Side-chain swaps in a minibinder against an archaeal dephospho-CoA kinase

The target was the GTP-dependent dephospho-CoA kinase of a Desulfurococcaceae archaeon.

Target sequence: MQLNSSSRVVSIPALTLPLEFRRFLAYPQGTLYVKPRRGEVTGLQATVSVGDFVSERHRAEVKIVDYKSKRRTYRGEAPLLSAEMCRVVVNPPGTLSLNAVTTINNTRTGCIRVVGEEDLLVIPFLARSGVSVIYGQPDVGVVLVESDLNMALKILKTLKPTVVTYSIGECL

Starting binder: MKKFKKFNEDWEKEVVKDLKKLMREMKKLAKKANYLKDYNKDINFDDFYDFFKSLIKLLEDEQ

A model of the two together, with the target as the first chain:
């Protein structure tokens, strides 16, 4: 058997959100800012931004990005943040990995680059007082969600511990 | 008032129980996942644990 040093299979301890509860993330008690006919939503700031587009266009203390669009569509544009400012987490789809929770707990400012998917990374932030999150709704606008401890606890109590076998490719 | 107060206590106790169970189960699973020590030696359980402990403390201090 030949080991491939550019592709690794790892066992990642993580929390999963059961499928029947995925709707909690699709219906925030947030505000939708609809984009104008011409241009984009402007003038927002939050504690956390999620997504490459929103993170580039809005002010946030913590920016969660995966830079997948930069590998495929952004050629020649300067990165929003240097790679040295981004903490890297591996977060398999549909999970909130142990390393993601650890990194989030140690991050008050800067960027987090996600290898995998970032959808559940907002949950620990929603449990903090005074935190707001912005994320994009493609072709519609930007959603601003304020933290809500009771909502966060309802989500957190439903998470299930597991170990996910995940292949880490060239994204490292 | 007594009815409202008892409802909050029951819900808060349920959440604390669920979070403590989650923490115990994750700790067991994380030990099993550590079979590739070079890939997992930077895992920091203290901060993961501290996140949930702080939530439990908030719920217990609301009394």
């Amino acid at each position: 058997m030949q080991l491939n040093s550019s592709s690794r299979v790892v066992s990642i301890p993580a929390l999963t959100l059961p499928l029947e509860f995925r709707r909690f993330l699709a219906y925030p008690q947030g505000t939708l800012y609809v984009k104008p006919r011409r241009g984009e939503v402007t003038g927002l700031q939050a504690t956390v931004s999620v997504g490459d587009f929103v993170s580039e266009r809005h002010r946030a203390e913590v920016k969660i990005v995966d830079y997948k669009s930069k590998r495929r569509t952004y050629r020649g544009e300067a990165p929003l943040l240097s790679a040295e400012m981004c903490r890297v987490v591996v977060n398999p789809p549909g999970t909130l990995s142990l390393n993601a929770v650890t990194t989030i707990n140690n991050t008050r400012t800067g960027c987090i680059r996600v290898v995998g998917e970032e959808d559940l990374l907002v949950i620990p932030f929603l449990a903090r007082s005074g935190v707001s999150v912005i994320y994009g709704q493609p072709d519609v606008g930007v959603v601003l969600v304020e933290s809500d401890l009771n909502m966060a606890l309802k989500i957190l109590k439903t998470l299930k511990p597991t170990v996910v076998t995940y292949s880490i490719g060239e994204c490292l | 008032m007594k009815k409202f107060k008892k409802f909050n206590e029951d819900w808060e106790k349920e959440v604390v129980k669920d979070l403590k169970k989650l923490m115990r189960e994750m700790k067991k699973l994380a030990k099993k996942a550590n079979y590739l020590k070079d890939y997992n030696k930077d895992i920091n359980f203290d901060d993961f644990y501290d996140f949930f402990k702080s939530l439990i403390k908030l719920l217990e201090d609301e009394q």

All structures and binding outcomes here were computed, and none was measured at the bench.

The first mutant of the starting binder was Leu22Lys + Phe45Ile. Leu22, in the binder's first helix, lay against target Leu15, Leu159 and Pro161, and Phe45, in its loop, against target Leu98. The modelled interface improved, and this became the current lead. Lys22 stayed beside Pro161 and hydrogen bonded to the target backbone at Leu156, Lys157 and Leu159, while Ile45 still touched Leu98. Binder Asp18 lost its salt bridge to target Lys157. Carbonyls at a helix end welcome a positive amine, a plausible source of the gain, though neither swap was tried alone.

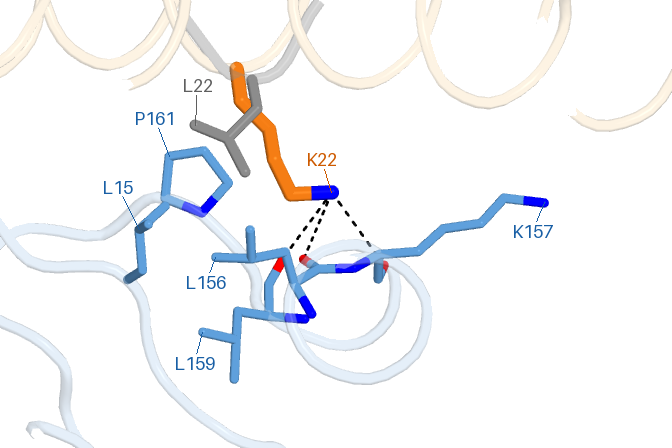
Leu22Lys among target Leu15, Leu156, Lys157, Leu159 and Pro161, with the old side chain gray, the new one orange and target residues blue. The close-ups each come from a single predicted structure, whose polar contacts are dashed; the text counts only contacts that most of the models share.

Ile43Ser + Phe48Met changed two loop residues, which touched target Asn99 and Thr102, and target Leu98 and Val101, respectively. The predicted effect was negative, so the lead stayed. Ser43 hydrogen bonded to Asn99 and Met48 kept the phenylalanine's partners, but binder Met26 lost Leu98. Looser nonpolar packing may have outweighed the new bond.

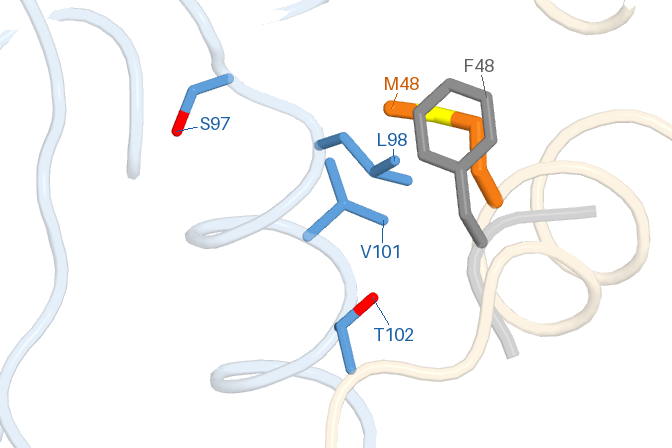
Phe48Met with target Ser97, Leu98, Val101 and Thr102.

Asn40Leu replaced a loop residue that grazed target Val88 and Thr103. It was predicted to be harmless but no help, and was set aside. Leu40 rested against target Asn99, a polar partner with probably little to offer a leucine.

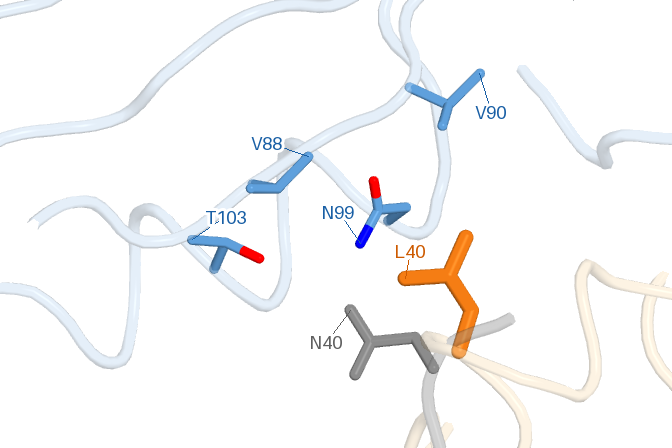
Asn40Leu with target Val88, Val90, Asn99 and Thr103.

In Ala30Glu + Phe48Gln, the outgoing alanine was in faint contact with target Pro13 and Leu98, and the phenylalanine sat on Leu98 and Val101. The pair was predicted to strengthen binding and became the current lead. Glu30 only brushed Leu98, while Gln48 kept Leu98 and bonded through its backbone to target Thr102. Binder Asn34 and Asn40 gained hydrogen bonds to the target backbone at Ser11 and Val88. The loop may have settled into a better position, but the credit could not be divided.

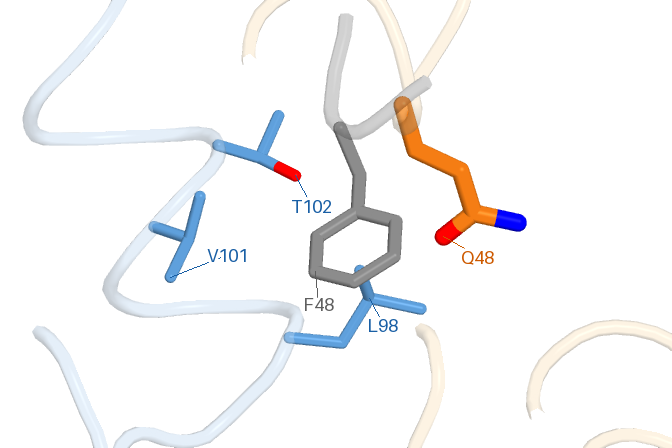
Phe48Gln with target Leu98, Val101 and Thr102.

Asp47Glu lengthened a loop residue that had no lasting contact in the current lead. The modelled interface held level, and the swap was dropped. Glu47 just reached target Thr102 and Asn106, while binder Asp42 lost its salt bridge to target Arg87 and Asn40 its bond to Val88, apparently at little net cost.

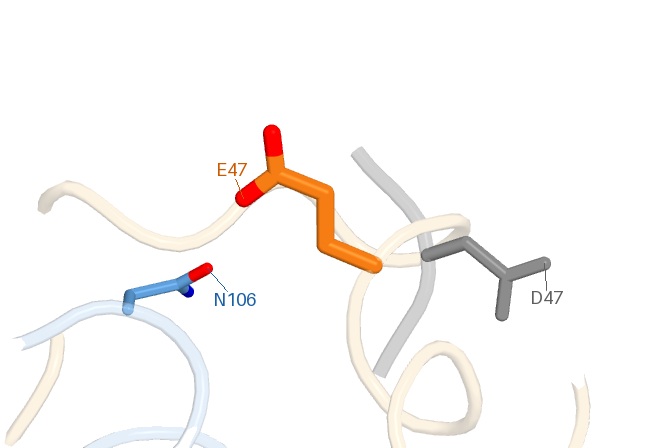
Asp47Glu with target Asn106.

Asp50, in the binder's second helix, skimmed target Asn105. The predicted effect of Asp50Ser was neutral, and the lead was unchanged. Ser50 hydrogen bonded to Asn105, but an exposed bond may gain little over one made with water.

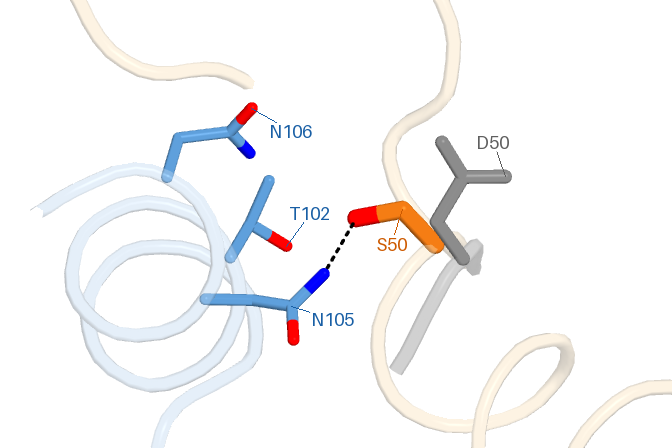
Asp50Ser with target Thr102, Asn105 and Asn106.

Next came Val15His + Tyr35Leu. Val15, in the first helix, touched target Leu153. Tyr35, in the loop, lay on target Val10, Ile12 and Val90 and paired backbones with Ser11. Predicted binding stayed about the same, and neither swap was kept. His15 added target Lys157, and Leu35 preserved the tyrosine's contacts, suggesting that this nonpolar patch did not require a ring.

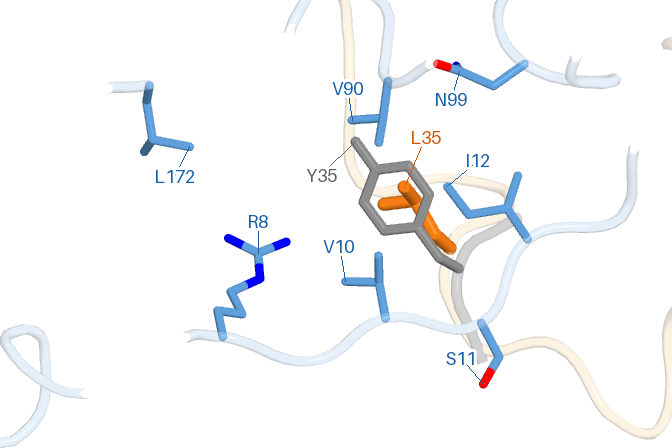
Tyr35Leu with target Arg8, Val10, Ser11, Ile12, Val90, Asn99 and Leu172.

Ile43Tyr enlarged a loop residue that by now sat against target Arg87, Thr103 and Asn106. The predicted effect was negligible, and Ile43 stayed. Tyr43 found no stable partner, and the neighbouring bonds to target Arg87 and Val88 disappeared, so this stretch seemed to contribute only modestly.

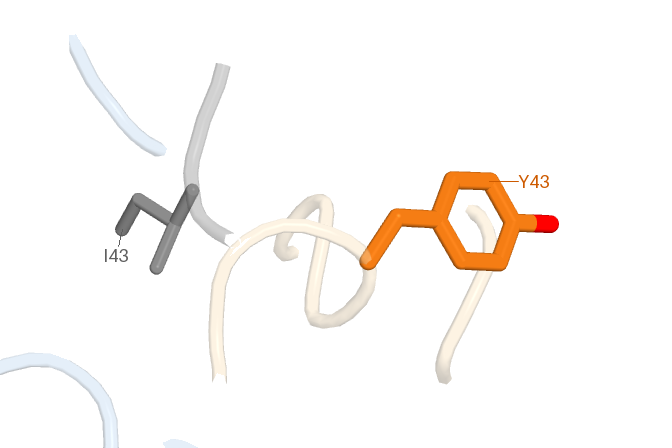
Ile43Tyr, with the old binder laid onto the new pose and no target residue near enough to draw.

Phe4Leu altered a residue early in the first helix with no regular target contact. It was predicted to be harmless, with no gain to carry forward. Leu4 also stayed clear of the target, which probably explained the indifference.

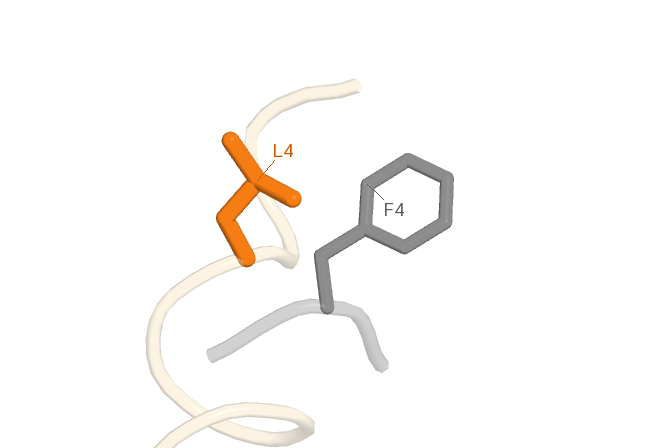
Phe4Leu, with no target residue near enough to draw.

Lys22Arg exchanged the lysine that touched target Leu15 and Pro161 and bonded to the backbone of Leu156, Lys157 and Leu159. The modelled interface deteriorated sharply, and the lysine was retained. Arg22 made the same hydrogen bonds but left Leu15 and Pro161 for Lys157, and binder Tyr35 lost its backbone pairing with target Ser11. Charge alone was evidently insufficient, and the broad guanidinium may have fitted poorly where a slim lysine could both pack and bond.

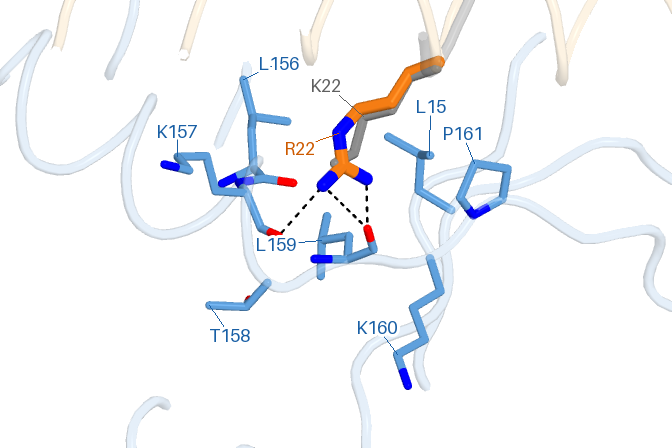
Lys22Arg with target Leu15 and the stretch from Leu156 to Pro161.

Glu25Asp shortened a first-helix residue resting on target Pro161. The prediction hardly moved, and the lead stood. Asp25 still touched Pro161, so the extra length seemed unnecessary.

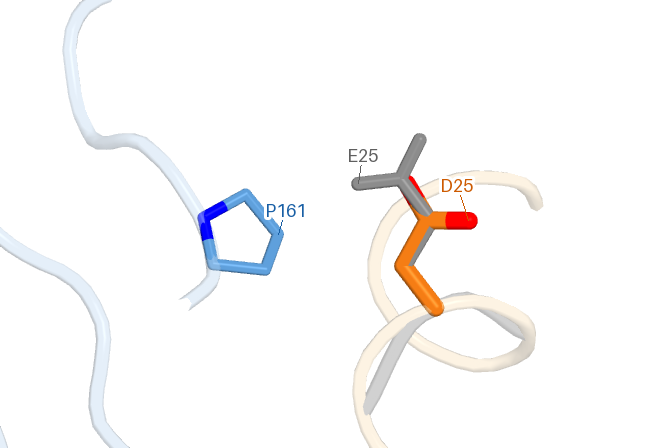
Glu25Asp with target Pro161.

Asp38Asn removed the charge from a loop residue without a consistent target contact. This swap was predicted to be helpful and gave the new current lead. Asn38 had no steady partner either, and the bonding to target Ser11 changed, with binder Tyr35 losing its backbone pairing. The contacts did not explain the gain.

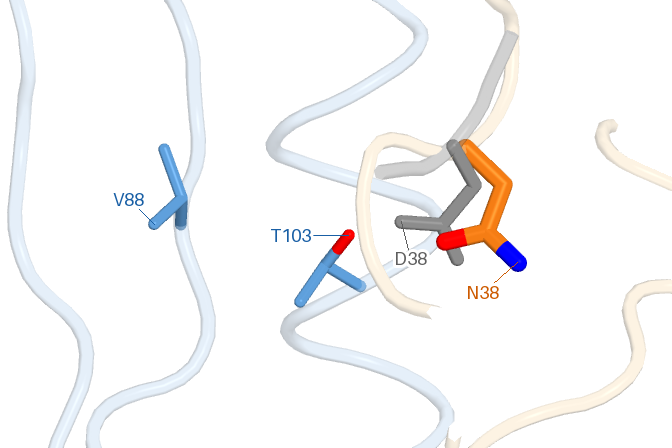
Asp38Asn with target Val88 and Thr103.

Asp18Leu put a hydrophobic side chain in place of the first-helix aspartate lying against target Lys157. It was predicted to weaken binding greatly and was discarded. Leu18 touched target Leu153, Leu156 and Lys157, but the binder shifted, and Lys22 lost its bond to Leu156 and Asn34 a bond to Ser11. The added packing probably pulled the helix from a better position.

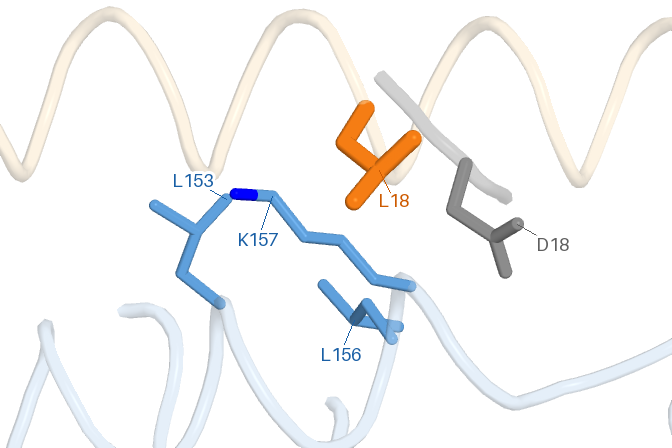
Asp18Leu with target Leu153, Leu156 and Lys157, the old binder laid onto the new pose.

Leu29Pro + Asn40Leu replaced a first-helix leucine covering target Pro161, Thr162 and Val163, and the asparagine that now touched target Arg87 and bonded to Val88. The predicted effect was strongly negative, and both were rejected. The binder could no longer be placed reliably. Proline, which breaks helical hydrogen bonding, was the likelier cause, since Asn40Leu had been tolerated alone, albeit in an earlier lead that lacked the Val88 bond.

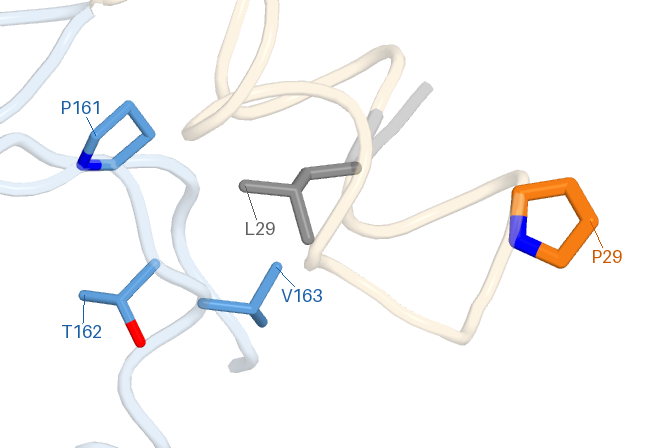
Leu29Pro with target Pro161, Thr162 and Val163, the mutant laid onto the earlier design's pose.

Glu30Asp trimmed a first-helix residue that lightly touched target Pro13 and Leu98. The modelled interface deteriorated, so Glu30 remained. Asp30 sat more firmly on Pro13, yet binder Trp11 and Asp18 lost target Lys157, and Asn34 lost a bond to Ser11. Aspartate suits helices less well and may have unsettled this one.

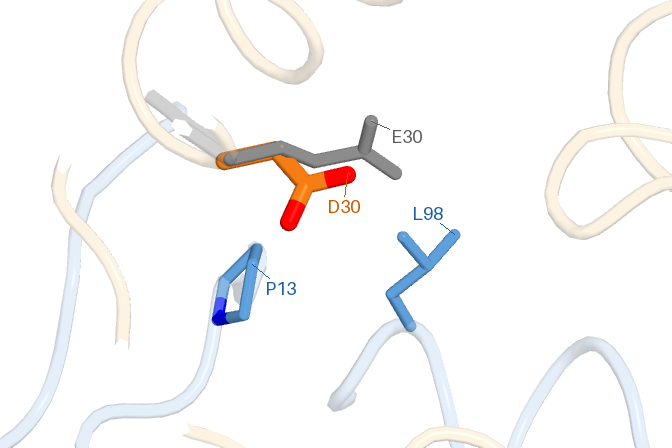
Glu30Asp with target Pro13 and Leu98.

Tyr39Phe + Asn40Gly changed adjacent loop residues. Tyr39 contacted target Val90, Asn99 and Leu172, and Asn40 held Arg87 and the Val88 backbone. The pair was predicted to be harmful and was not adopted. Phe39 traded Asn99 for target Leu3, and Gly40 lost hold of the target. The missing hydroxyl, the lost bond or a floppier loop could each have been responsible.

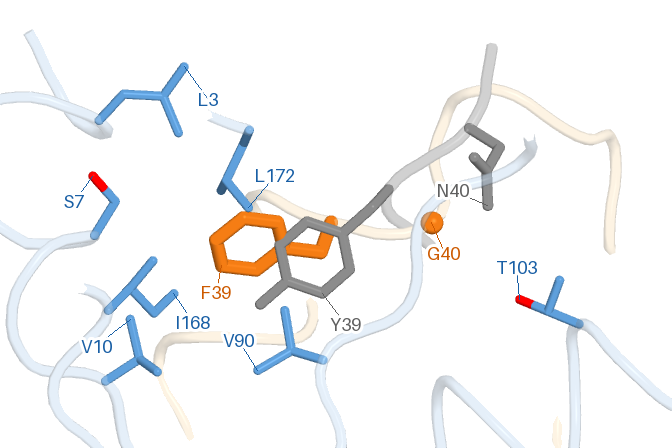
Tyr39Phe + Asn40Gly with target Leu3, Ser7, Val10, Val90, Thr103, Ile168 and Leu172.

Glu30Ala + Asp47Glu restored the original alanine near target Pro13 and Leu98 and lengthened the unengaged loop aspartate. Binding was predicted to weaken, and the lead stayed. Ala30 grazed Pro13 and Glu47 bonded to target Asn106, but binder Asn34 and Asn40 lost their bonds to Ser11 and Val88. Because Asp47Glu had been neutral in an earlier lead, suspicion fell on the loss of Glu30, which may have supported the loop indirectly.

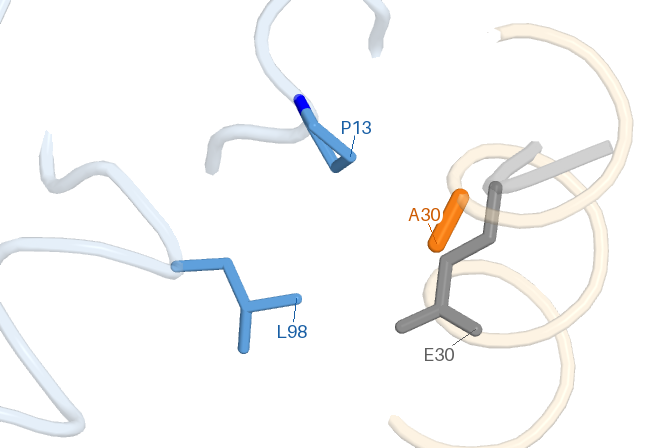
Glu30Ala with target Pro13 and Leu98.

The best design overall carried Leu22Lys + Ala30Glu + Asp38Asn + Phe45Ile + Phe48Gln. It was predicted to bind far better than the starting binder, with a confidently modelled interface.

Final binder: MKKFKKFNEDWEKEVVKDLKKKMREMKKLEKKANYLKNYNKDINIDDQYDFFKSLIKLLEDEQ

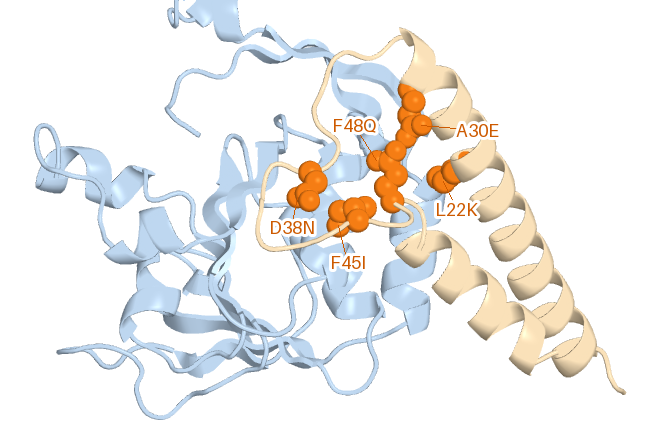
The whole final complex, with the target pale blue, the binder pale orange and side chains that differ from the start as orange spheres.

For this target, the predictions favored an intact first helix with lysine at binder position 22, bonding to the backbone from target Leu156 to Leu159 while touching Leu15 and Pro161. Around it they favored aspartate at 18 beside target Lys157 and glutamate at 30. Nonpolar side chains carried much of the modelled interface: binder Met26 and Leu29 over target Pro13, Leu98 and Pro161 to Val163, Trp11, Val15 and Leu59 along target Leu153 to Lys157, and Phe51 and Phe52 against target Val101, Pro124, Leu156 and Leu15.

In the loop, the favored designs had Asn34 bonding to target Ser11, Tyr39 on Val90, Asn40 bonding to Val88, Gln48 beside Leu98 and Thr102, and asparagine at 38, though several of these were only tested in pairs or not swapped at all. Single swaps at binder positions 4, 25, 43, 47 and 50 made little predicted difference. The predictions argued against arginine at 22, leucine at 18, aspartate at 30 and, less directly, alanine at 30 and proline at 29. Added contacts tended not to help when existing backbone hydrogen bonds were lost in exchange.